Designing a minibinder for the Tn7 transposition protein TnsB

The surface of TnsB that this binder covers is a patchwork of helices, strands and loops, with hydrophobic side chains lying among charged and polar ones. TnsB is a transposition protein of the bacterial transposon Tn7. The binder has 70 residues and meets it with five strands and their loops.

Target sequence: MFRINEVLKYEGRLFRVLSLLGEQLVWIDLESPKPFPALILRNDLIQSIEDETLFRAEDPHSELAFKNPKPGSSAQIKRDTNYAFVQETLDKLEYFDRKELTARINEVVSSGKVSKPQLYKLLRRYWQRGQTPNALLPDYKHSGGKEKKRVANGKKLGRPREFMRSGFTLSDH

Starting binder: SDFEDIELLASFTFKNNGSKQYYFKAKYRGKTTYIAYFESASDPSESYLRQRDSDGRYVYRDISLEEFLQ

Folding the sequences together gives this model.
Amino acid sequence: MFRINEVLKYEGRLFRVLSLLGEQLVWIDLESPKPFPALILRNDLIQSIEDETLFRAEDPHSELAFKNPKPGSSAQIKRDTNYAFVQETLDKLEYFDRKELTARINEVVSSGKVSKPQLYKLLRRYWQRGQTPNALLPDYKHSGGKEKKRVANGKKLGRPREFMRSGFTLSDH
Amino acid sequence: SDFEDIELLASFTFKNNGSKQYYFKAKYRGKTTYIAYFESASDPSESYLRQRDSDGRYVYRDISLEEFLQ
């Protein structure tokens, strides 16, 4: 059984499941610099399990959801502003159709409140980093993880080895 | 359920389909654990709990939110 928001390893690369659409699913490459959601047949993935080319993997961004920015901080305000653009773009967008998504992006950008390059960046971060508002926190130190006591609370669950990104231990920077 | 001291930390709604994501802190076998619960708006069989076990690996449970909160 495939699960929305889980991370899979396919032929050595990490992917996040974004949606389940009957006989298809939508997923995104976590390692691409400019990824886009892609459709794939469930039966092809089931065959890849039998061929030992598909596995469940640890989510390298799993701790982001447990961050808790200081109320009223610039980080929280920026996160919430970015998240609102993403939510407006994705509202009722069930099928991740490329033409429909492009039309929604153009519509959101037409307000003048966010540029098209920036909105694409926010969407990619949102999808790759776990579809949580915290995926859109500003990246002050270029790391996702152990930055604050709030992140440390997330780490109280986690053992270091399951908290790895593509075979690396996550680190603050 | 076998979880104690359950505390809701956050929840969010997926705008594309109305599904919800919940994040909890709890105790499991005397140890603090963190839980992500996905609640499907369209198909309850797609709902699931993800727990990080004592070895730091993910454990998936197809338990309802109601059963988890018992």
């Amino acid at each position: 059984m495939f699960r929305i928001n889980e991370v899979l390893k396919y032929e050595g690369r990490l992917f996040r499941v974004l949606s389940l659409l009957g006989e298809q699913l939508v997923w995104i490459d976590l390692e691409s610099p400019k990824p886009f959601p892609a459709l794939i047949l469930r039966n092809d993935l089931i065959q890849s399990i039998e061929d030992e080319t598909l596995f469940r993997a640890e989510d390298p961004h799993s701790e982001l959801a447990f961050k808790n920015p200081k109320p009223g901080s610039s980080a929280q305000i920026k996160r919430d502003t970015n998240y609102a653009f993403v939510q407006e773009t994705l509202d009722k967008l069930e099928y991740f159709d490329r033409k429909e998504l492009t039309a929604r992006i153009n519509e959101v950008v037409s307000s003048g409140k966010v540029s098209k390059p920036q909105l694409y960046k926010l969407l990619r971060r949102y999808w790759q980093r776990g579809q949580t508002p915290n995926a859109l926190l500003p990246d002050y130190k270029h790391s996702g993880g152990k930055e604050k006591k709030r992140v440390a609370n997330g780490k109280k669950l986690g053992r270091p080895r399951e908290f790895m990104r593509s075979g690396f231990t996550l680190s603050d920077h | 359920s076998d979880f104690e001291d359950i505390e809701l930390l956050a929840s969010f709604t997926f705008k594309n389909n109305g599904s919800k994501q919940y994040y909890f802190k709890a105790k499991y076998r005397g140890k603090t654990t963190y839980i992500a619960y996905f609640e499907s708006a369209s198909d309850p069989s797609e709902s699931y709990l993800r727990q990080r076990d004592s070895d730091g690996r993910y454990v998936y449970r197809d338990i309802s939110l109601e059963e988890f909160l018992q």

All structures and binding outcomes here are computed, not measured. Each candidate is made from the template, the best design so far, and compared with it. Mutations are always in the binder.

What happens to affinity for the target when A10Y is introduced into the starting binder?

Prediction: Affinity rises. On the binder's first strand, A10 has no lasting contact, whereas Y10 rests against target A65 and hydrogen bonds to its backbone. Tyrosine probably spans a gap that alanine cannot, although the binder also shifts its position. This candidate becomes the template.

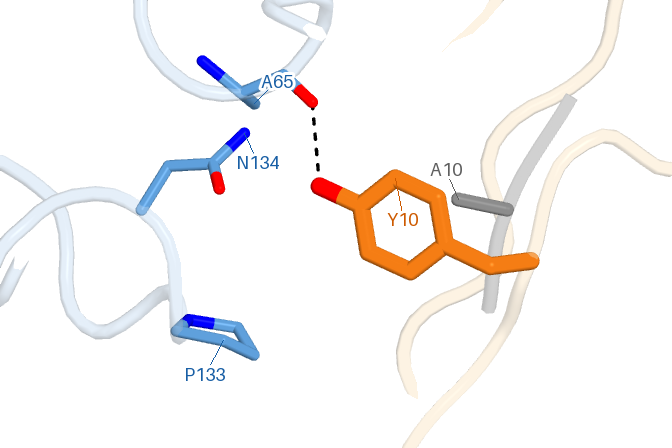
A10Y beside target A65, P133 and N134, with the old side chain gray, the new one orange and target residues blue. Dashes in these pictures mark polar contacts in a single prediction; the description keeps to bonds found in a majority of the models.

Tighter or looser binding after F14P?

Prediction: Much looser. On the first strand, binder F14 only grazes target N5, Y126 and Q131. Proline still grazes Y126 and Q131, and the binder shifts. Such light contacts hardly explain the loss, but proline removes both bulk and a backbone hydrogen bond donor, which may unsettle the strand. The template keeps F14.

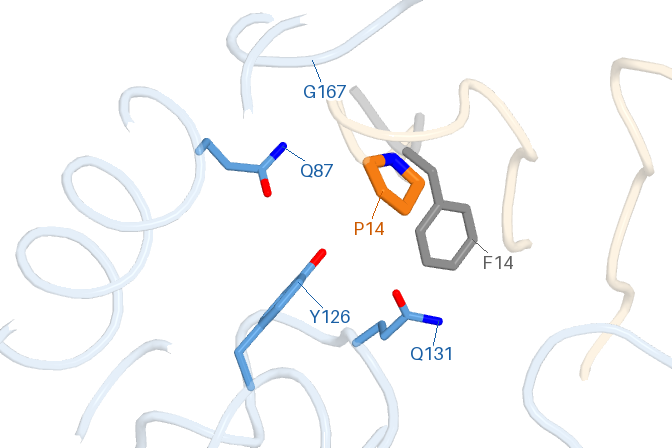
F14P with target Q87, Y126 and Q131.

Is the candidate with L9V, N16S and L65Y a stronger binder than the template?

Prediction: No, weaker. Binder L9 lies against target F66, which the shorter valine scarcely reaches. Binder loop position 16 trades target Y95 for E94, while position 65, on the binder's helix, has no stable contact before or after. Poorer coverage of target F66 is a plausible cause, though it is not isolated here. None of these mutations is kept.

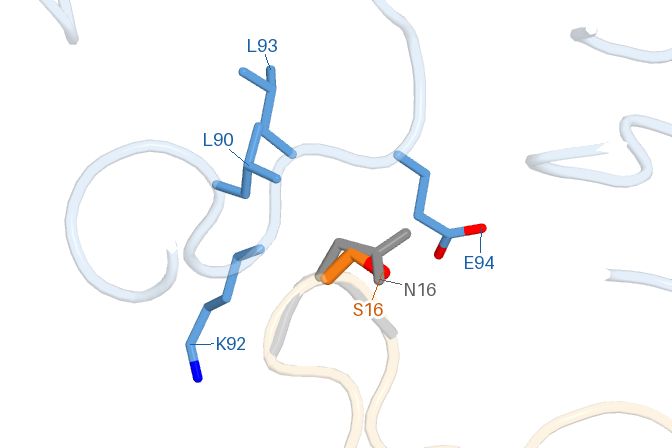
N16S with target L90, K92, L93 and E94.

How does affinity respond when N16M, I35W, Y48W and D62W are introduced together?

Prediction: It falls sharply. In the template, binder N16 meets target Y95 and binder I35 brushes target F66. Binder Y48 lies against target R3 and hydrogen bonds to the backbone of I4, while binder D62 forms a salt bridge with the same arginine. The candidate cannot be placed reliably on the target, so its contacts are unknown. Lost charge pairing or crowding by three tryptophans could be responsible. The template stands.

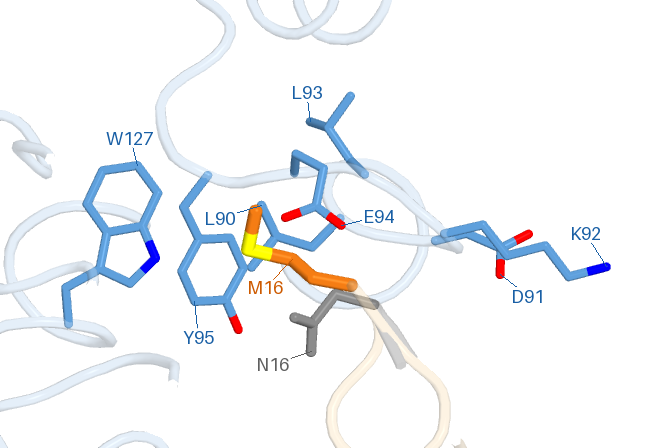
N16M with target L90 through Y95 and W127.

Tighter or looser binding after F14V, N17Y, E46F and R52L?

Prediction: Far looser. On the fourth strand, binder R52 forms salt bridges with target E58 and E63 and a hydrogen bond with S62. Leucine touches target S62, E63 and F66 but cannot make those bonds. Binder V14 retains only a glancing contact with target Y126, and binder position 46 stays against target L20. Binder Y17 reaches target S19 and F96, where asparagine had no regular partner. The losses at binder positions 14 and 52 may outweigh that gain. The candidate is dropped.

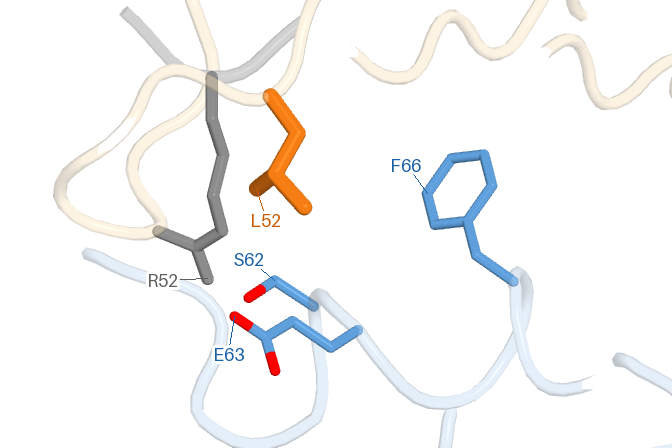
R52L with target S62, E63 and F66.

Is the Y60D candidate a stronger binder than the template?

Prediction: No, about equivalent. On the fifth strand, binder Y60 rests against target R3, and aspartate keeps this contact while adding a salt bridge. However, binder R50 now sits near that like-charged arginine, binder L9 loses its packing against target F66, and binder R52 loses its bonds to target E58 and S62. Gains and losses may cancel. The template keeps Y60.

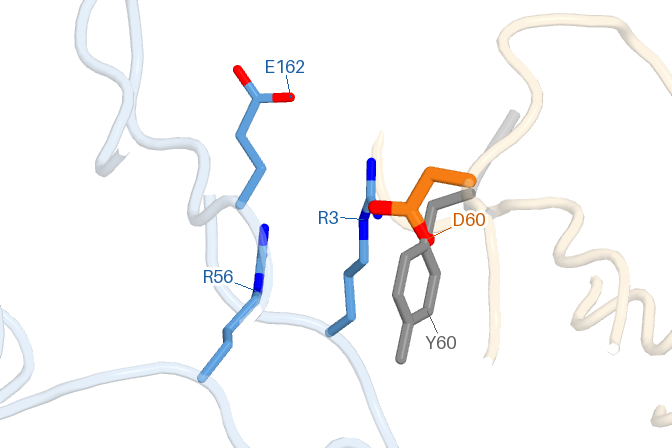
Y60D with target R3, R56 and E162.

What happens to affinity when the binder takes on N16Q, I35Y and R52L?

Prediction: It drops steeply. Binder position 16 leaves target Y95 for L90, L93 and a hydrogen bond to Q131. Binder Y35 loses isoleucine's faint contact with target F66, while binder L52 meets that ring in place of arginine's salt bridges and hydrogen bond. The binder also shifts. R52L is again a suspect, but its effect cannot be separated from the others. The template is unchanged.

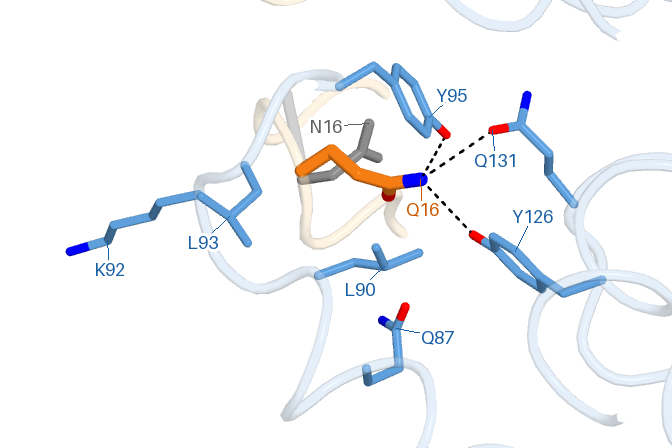
N16Q with target L90, L93, Y95 and Q131.

Tighter or looser binding after E46Y?

Prediction: Neither, really. This binder loop position lies against target L20 as either glutamate or tyrosine, which suggests that the contact depends little on charge or on a ring. The template keeps E46.

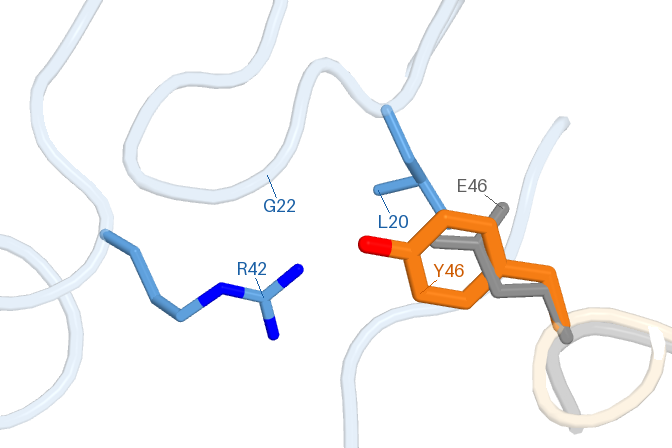
E46Y with target L20, G22 and R42.

Does L9E make a stronger binder than the template?

Prediction: No, a weaker one. On the binder's first strand, leucine sits against target F66, while glutamate only skims it. Binder R52 also loses its salt bridge to target E58. A charged group is probably a poor cover for the nonpolar ring, and the earlier valine candidate is consistent with a need for reach as well. L9 stays.

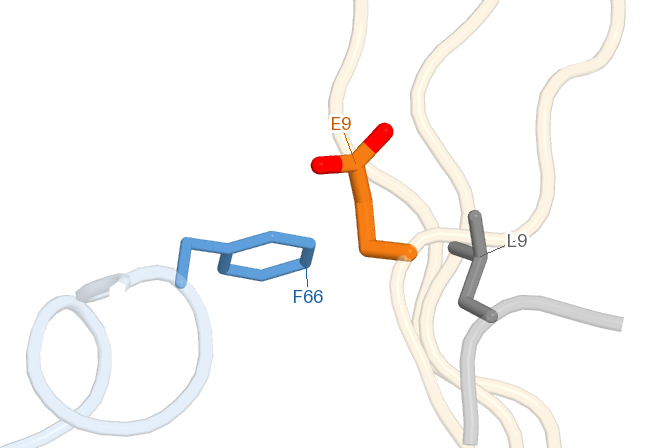
L9E with target F66.

What does F14S do to affinity for the target?

Prediction: Affinity falls a long way. Serine loses the light contacts that binder F14 makes with target N5, Y126 and Q131. Since proline also fares badly, as does the candidate containing valine, this position may need a sizeable hydrophobic side chain, perhaps partly to support the binder's own structure. The contacts alone do not explain so large an effect. The mutation is discarded.

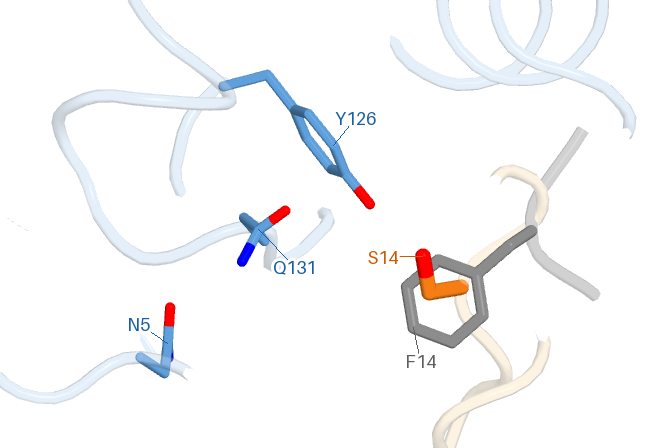
F14S with target N5, Y126 and Q131.

Tighter or looser binding after F12V, F14M and Y23F?

Prediction: Tighter. Binder V12 keeps phenylalanine's contact with target P133 but gives up T132. Binder M14 settles against target Q131, which the old ring only grazed. On the second strand, binder F23 covers target A65, F66 and T132 as tyrosine did. The binder shifts, its N16 gaining hydrogen bonds to target W127 and Q131 and its R52 losing bonds to target E58 and S62. Methionine may supply the hydrophobic reach that proline, valine and serine lack, but the credit belongs to the group. All three mutations enter the template.

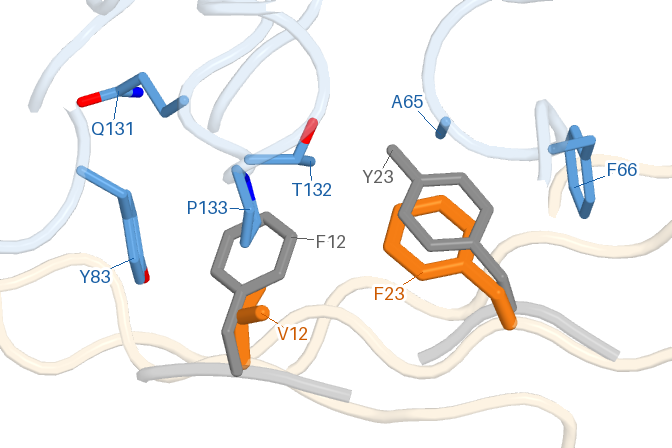
Y23F and F12V with target A65, F66, T132 and P133.

Is the candidate with S19N, T33Q, I35M and Y58L a stronger binder than this template?

Prediction: Yes, stronger. Before and after, binder position 19 brushes target I4, position 35 brushes target F66, and position 33 has no lasting contact. On the fifth strand, binder Y58 touches target E58 and hydrogen bonds to S62, whereas leucine lies against target E58 and D59. As the binder shifts, its R50 engages target S62 and its K15 makes a backbone hydrogen bond with target K92, while its N16 loses the recently gained bonds. The benefit may come from this overall reseating, and no single mutation can claim it. All four are carried forward.

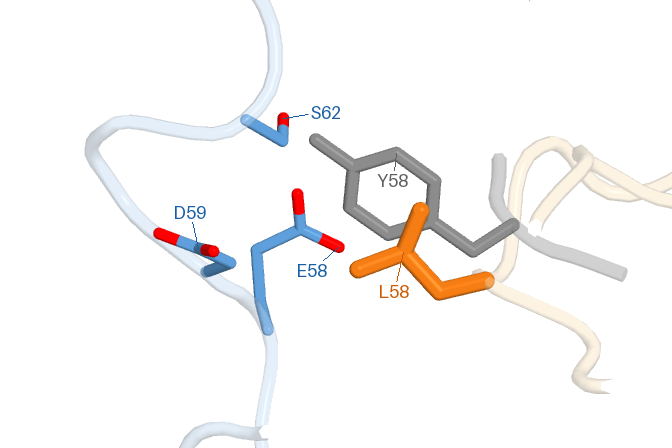
Y58L with target E58, D59 and S62.

What happens to affinity when Q21Y, F38S and R52D are introduced?

Prediction: Affinity falls. On the second strand, binder Q21 hydrogen bonds to target N5 and the backbone of G130 and Q131, while tyrosine merely leans on N5. On the third, binder F38 covers target I4 and N5, and serine loses both. Binder D52 puts a negative charge where arginine paired with target E58 and E63, and only skims S62 and F66. Any of these losses could contribute. The template stands.

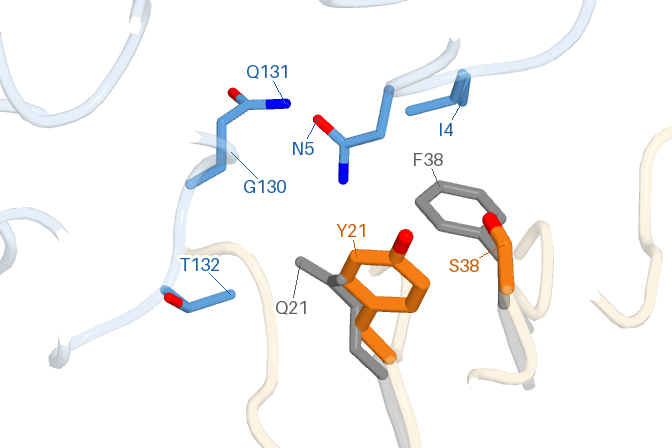
Q21Y and F38S with target I4, N5, G130 and Q131.

Tighter or looser binding after L9H, F23M and E46L?

Prediction: Much looser. In the template, binder L9 and F23 both meet target F66, the latter also covering target A65 and T132, and binder E46 touches target L20. No dependable arrangement emerges for the candidate, so its contacts cannot be read. Changing two partners of target F66 at once may disrupt that hydrophobic patch. None of the mutations is kept.

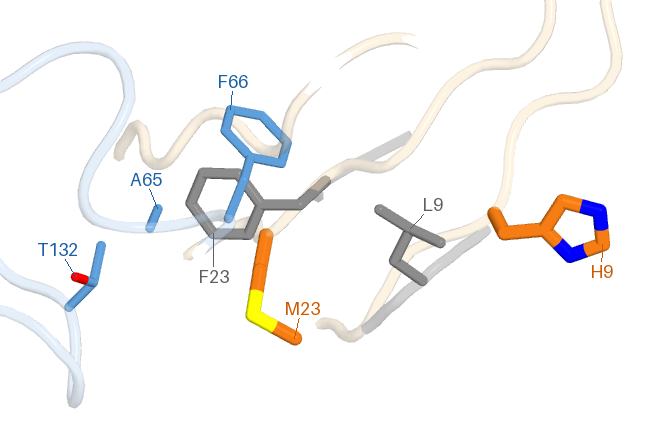
F23M and L9H with target A65, F66 and T132.

Do V12E, K15N, R52P and L58I give a stronger binder than the template?

Prediction: No, a far weaker one. Binder E12 stays on target P133 and adds a hydrogen bond to Y83. In the binder's loop, K15 touches target Q87 and D91 and pairs with the backbone of K92, while asparagine instead makes a backbone hydrogen bond with target Y126. Binder P52 loses all of arginine's contacts, and binder I58 only grazes target A57 and E58, where leucine covered E58 and D59. The binder shifts. Proline may distort the fourth strand, though the other mutations could share the blame. The candidate is set aside.

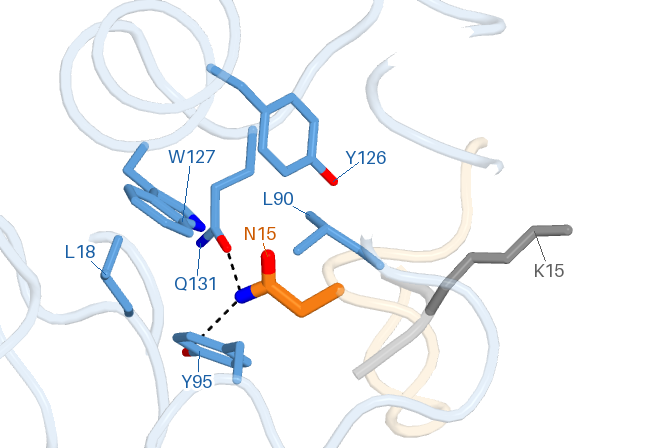
K15N with target L90, Y95, Y126 and W127.

How does affinity change when L58F is introduced?

Prediction: It holds about steady. Phenylalanine keeps leucine's contacts with target E58 and D59 and adds S62. Meanwhile, binder R50 lets go of target S62 and binder Y60 loses target E6, so the exchange may be roughly even. The template keeps L58.

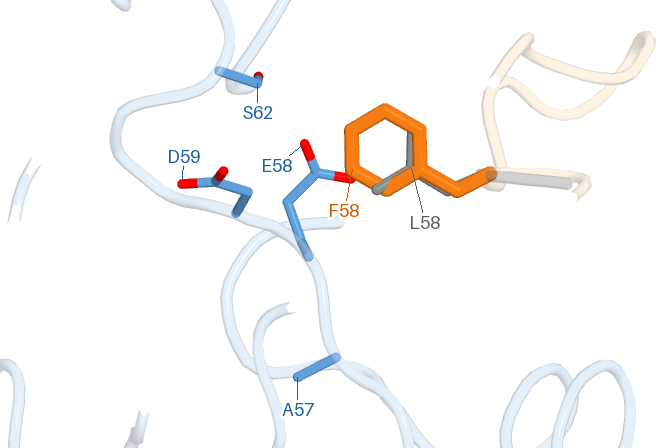
L58F with target A57, E58, D59 and S62.

The best design overall carries A10Y, F12V, F14M, S19N, Y23F, T33Q, I35M and Y58L. It is predicted to bind far better than the starting binder, and its interface is modelled with confidence.

Final binder: SDFEDIELLYSVTMKNNGNKQYFFKAKYRGKTQYMAYFESASDPSESYLRQRDSDGRLVYRDISLEEFLQ

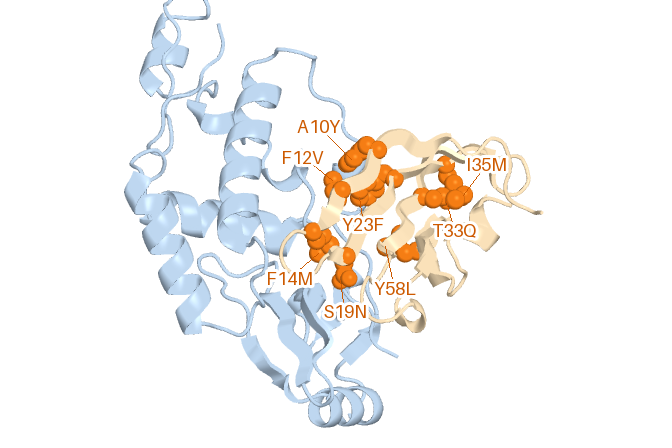
The whole final complex, with the target pale blue, the binder pale orange and side chains that differ from the start shown as orange spheres.

The predictions favor a binder that covers target A65 and F66 with hydrophobic and aromatic side chains: leucine at binder position 9, rings at 23 and 34, and tyrosine at 10, which also bonds to the target backbone. A10Y is the only mutation predicted to help when tested alone. Near target Q131, binder position 14 is best filled by a large nonpolar residue such as methionine or phenylalanine, while valine at 12 appears sufficient to meet target P133.

Around this patch, the favored design matches the target's polar groups. Binder R50 and R52 face target E58, D59 and E63, binder Y48 and D62 hold target R3, and binder Q21 and F38 meet target N5. Support for these is less direct, since none is mutated alone and R52 can lose some bonds in a candidate that improves. There is room for variation at binder positions 46 (glutamate or tyrosine), 58 (leucine or phenylalanine) and 60 (tyrosine or aspartate). The predictions argue most clearly against proline or serine at binder position 14 and glutamate at 9, and more tentatively against replacing R52 or adding several tryptophans at once.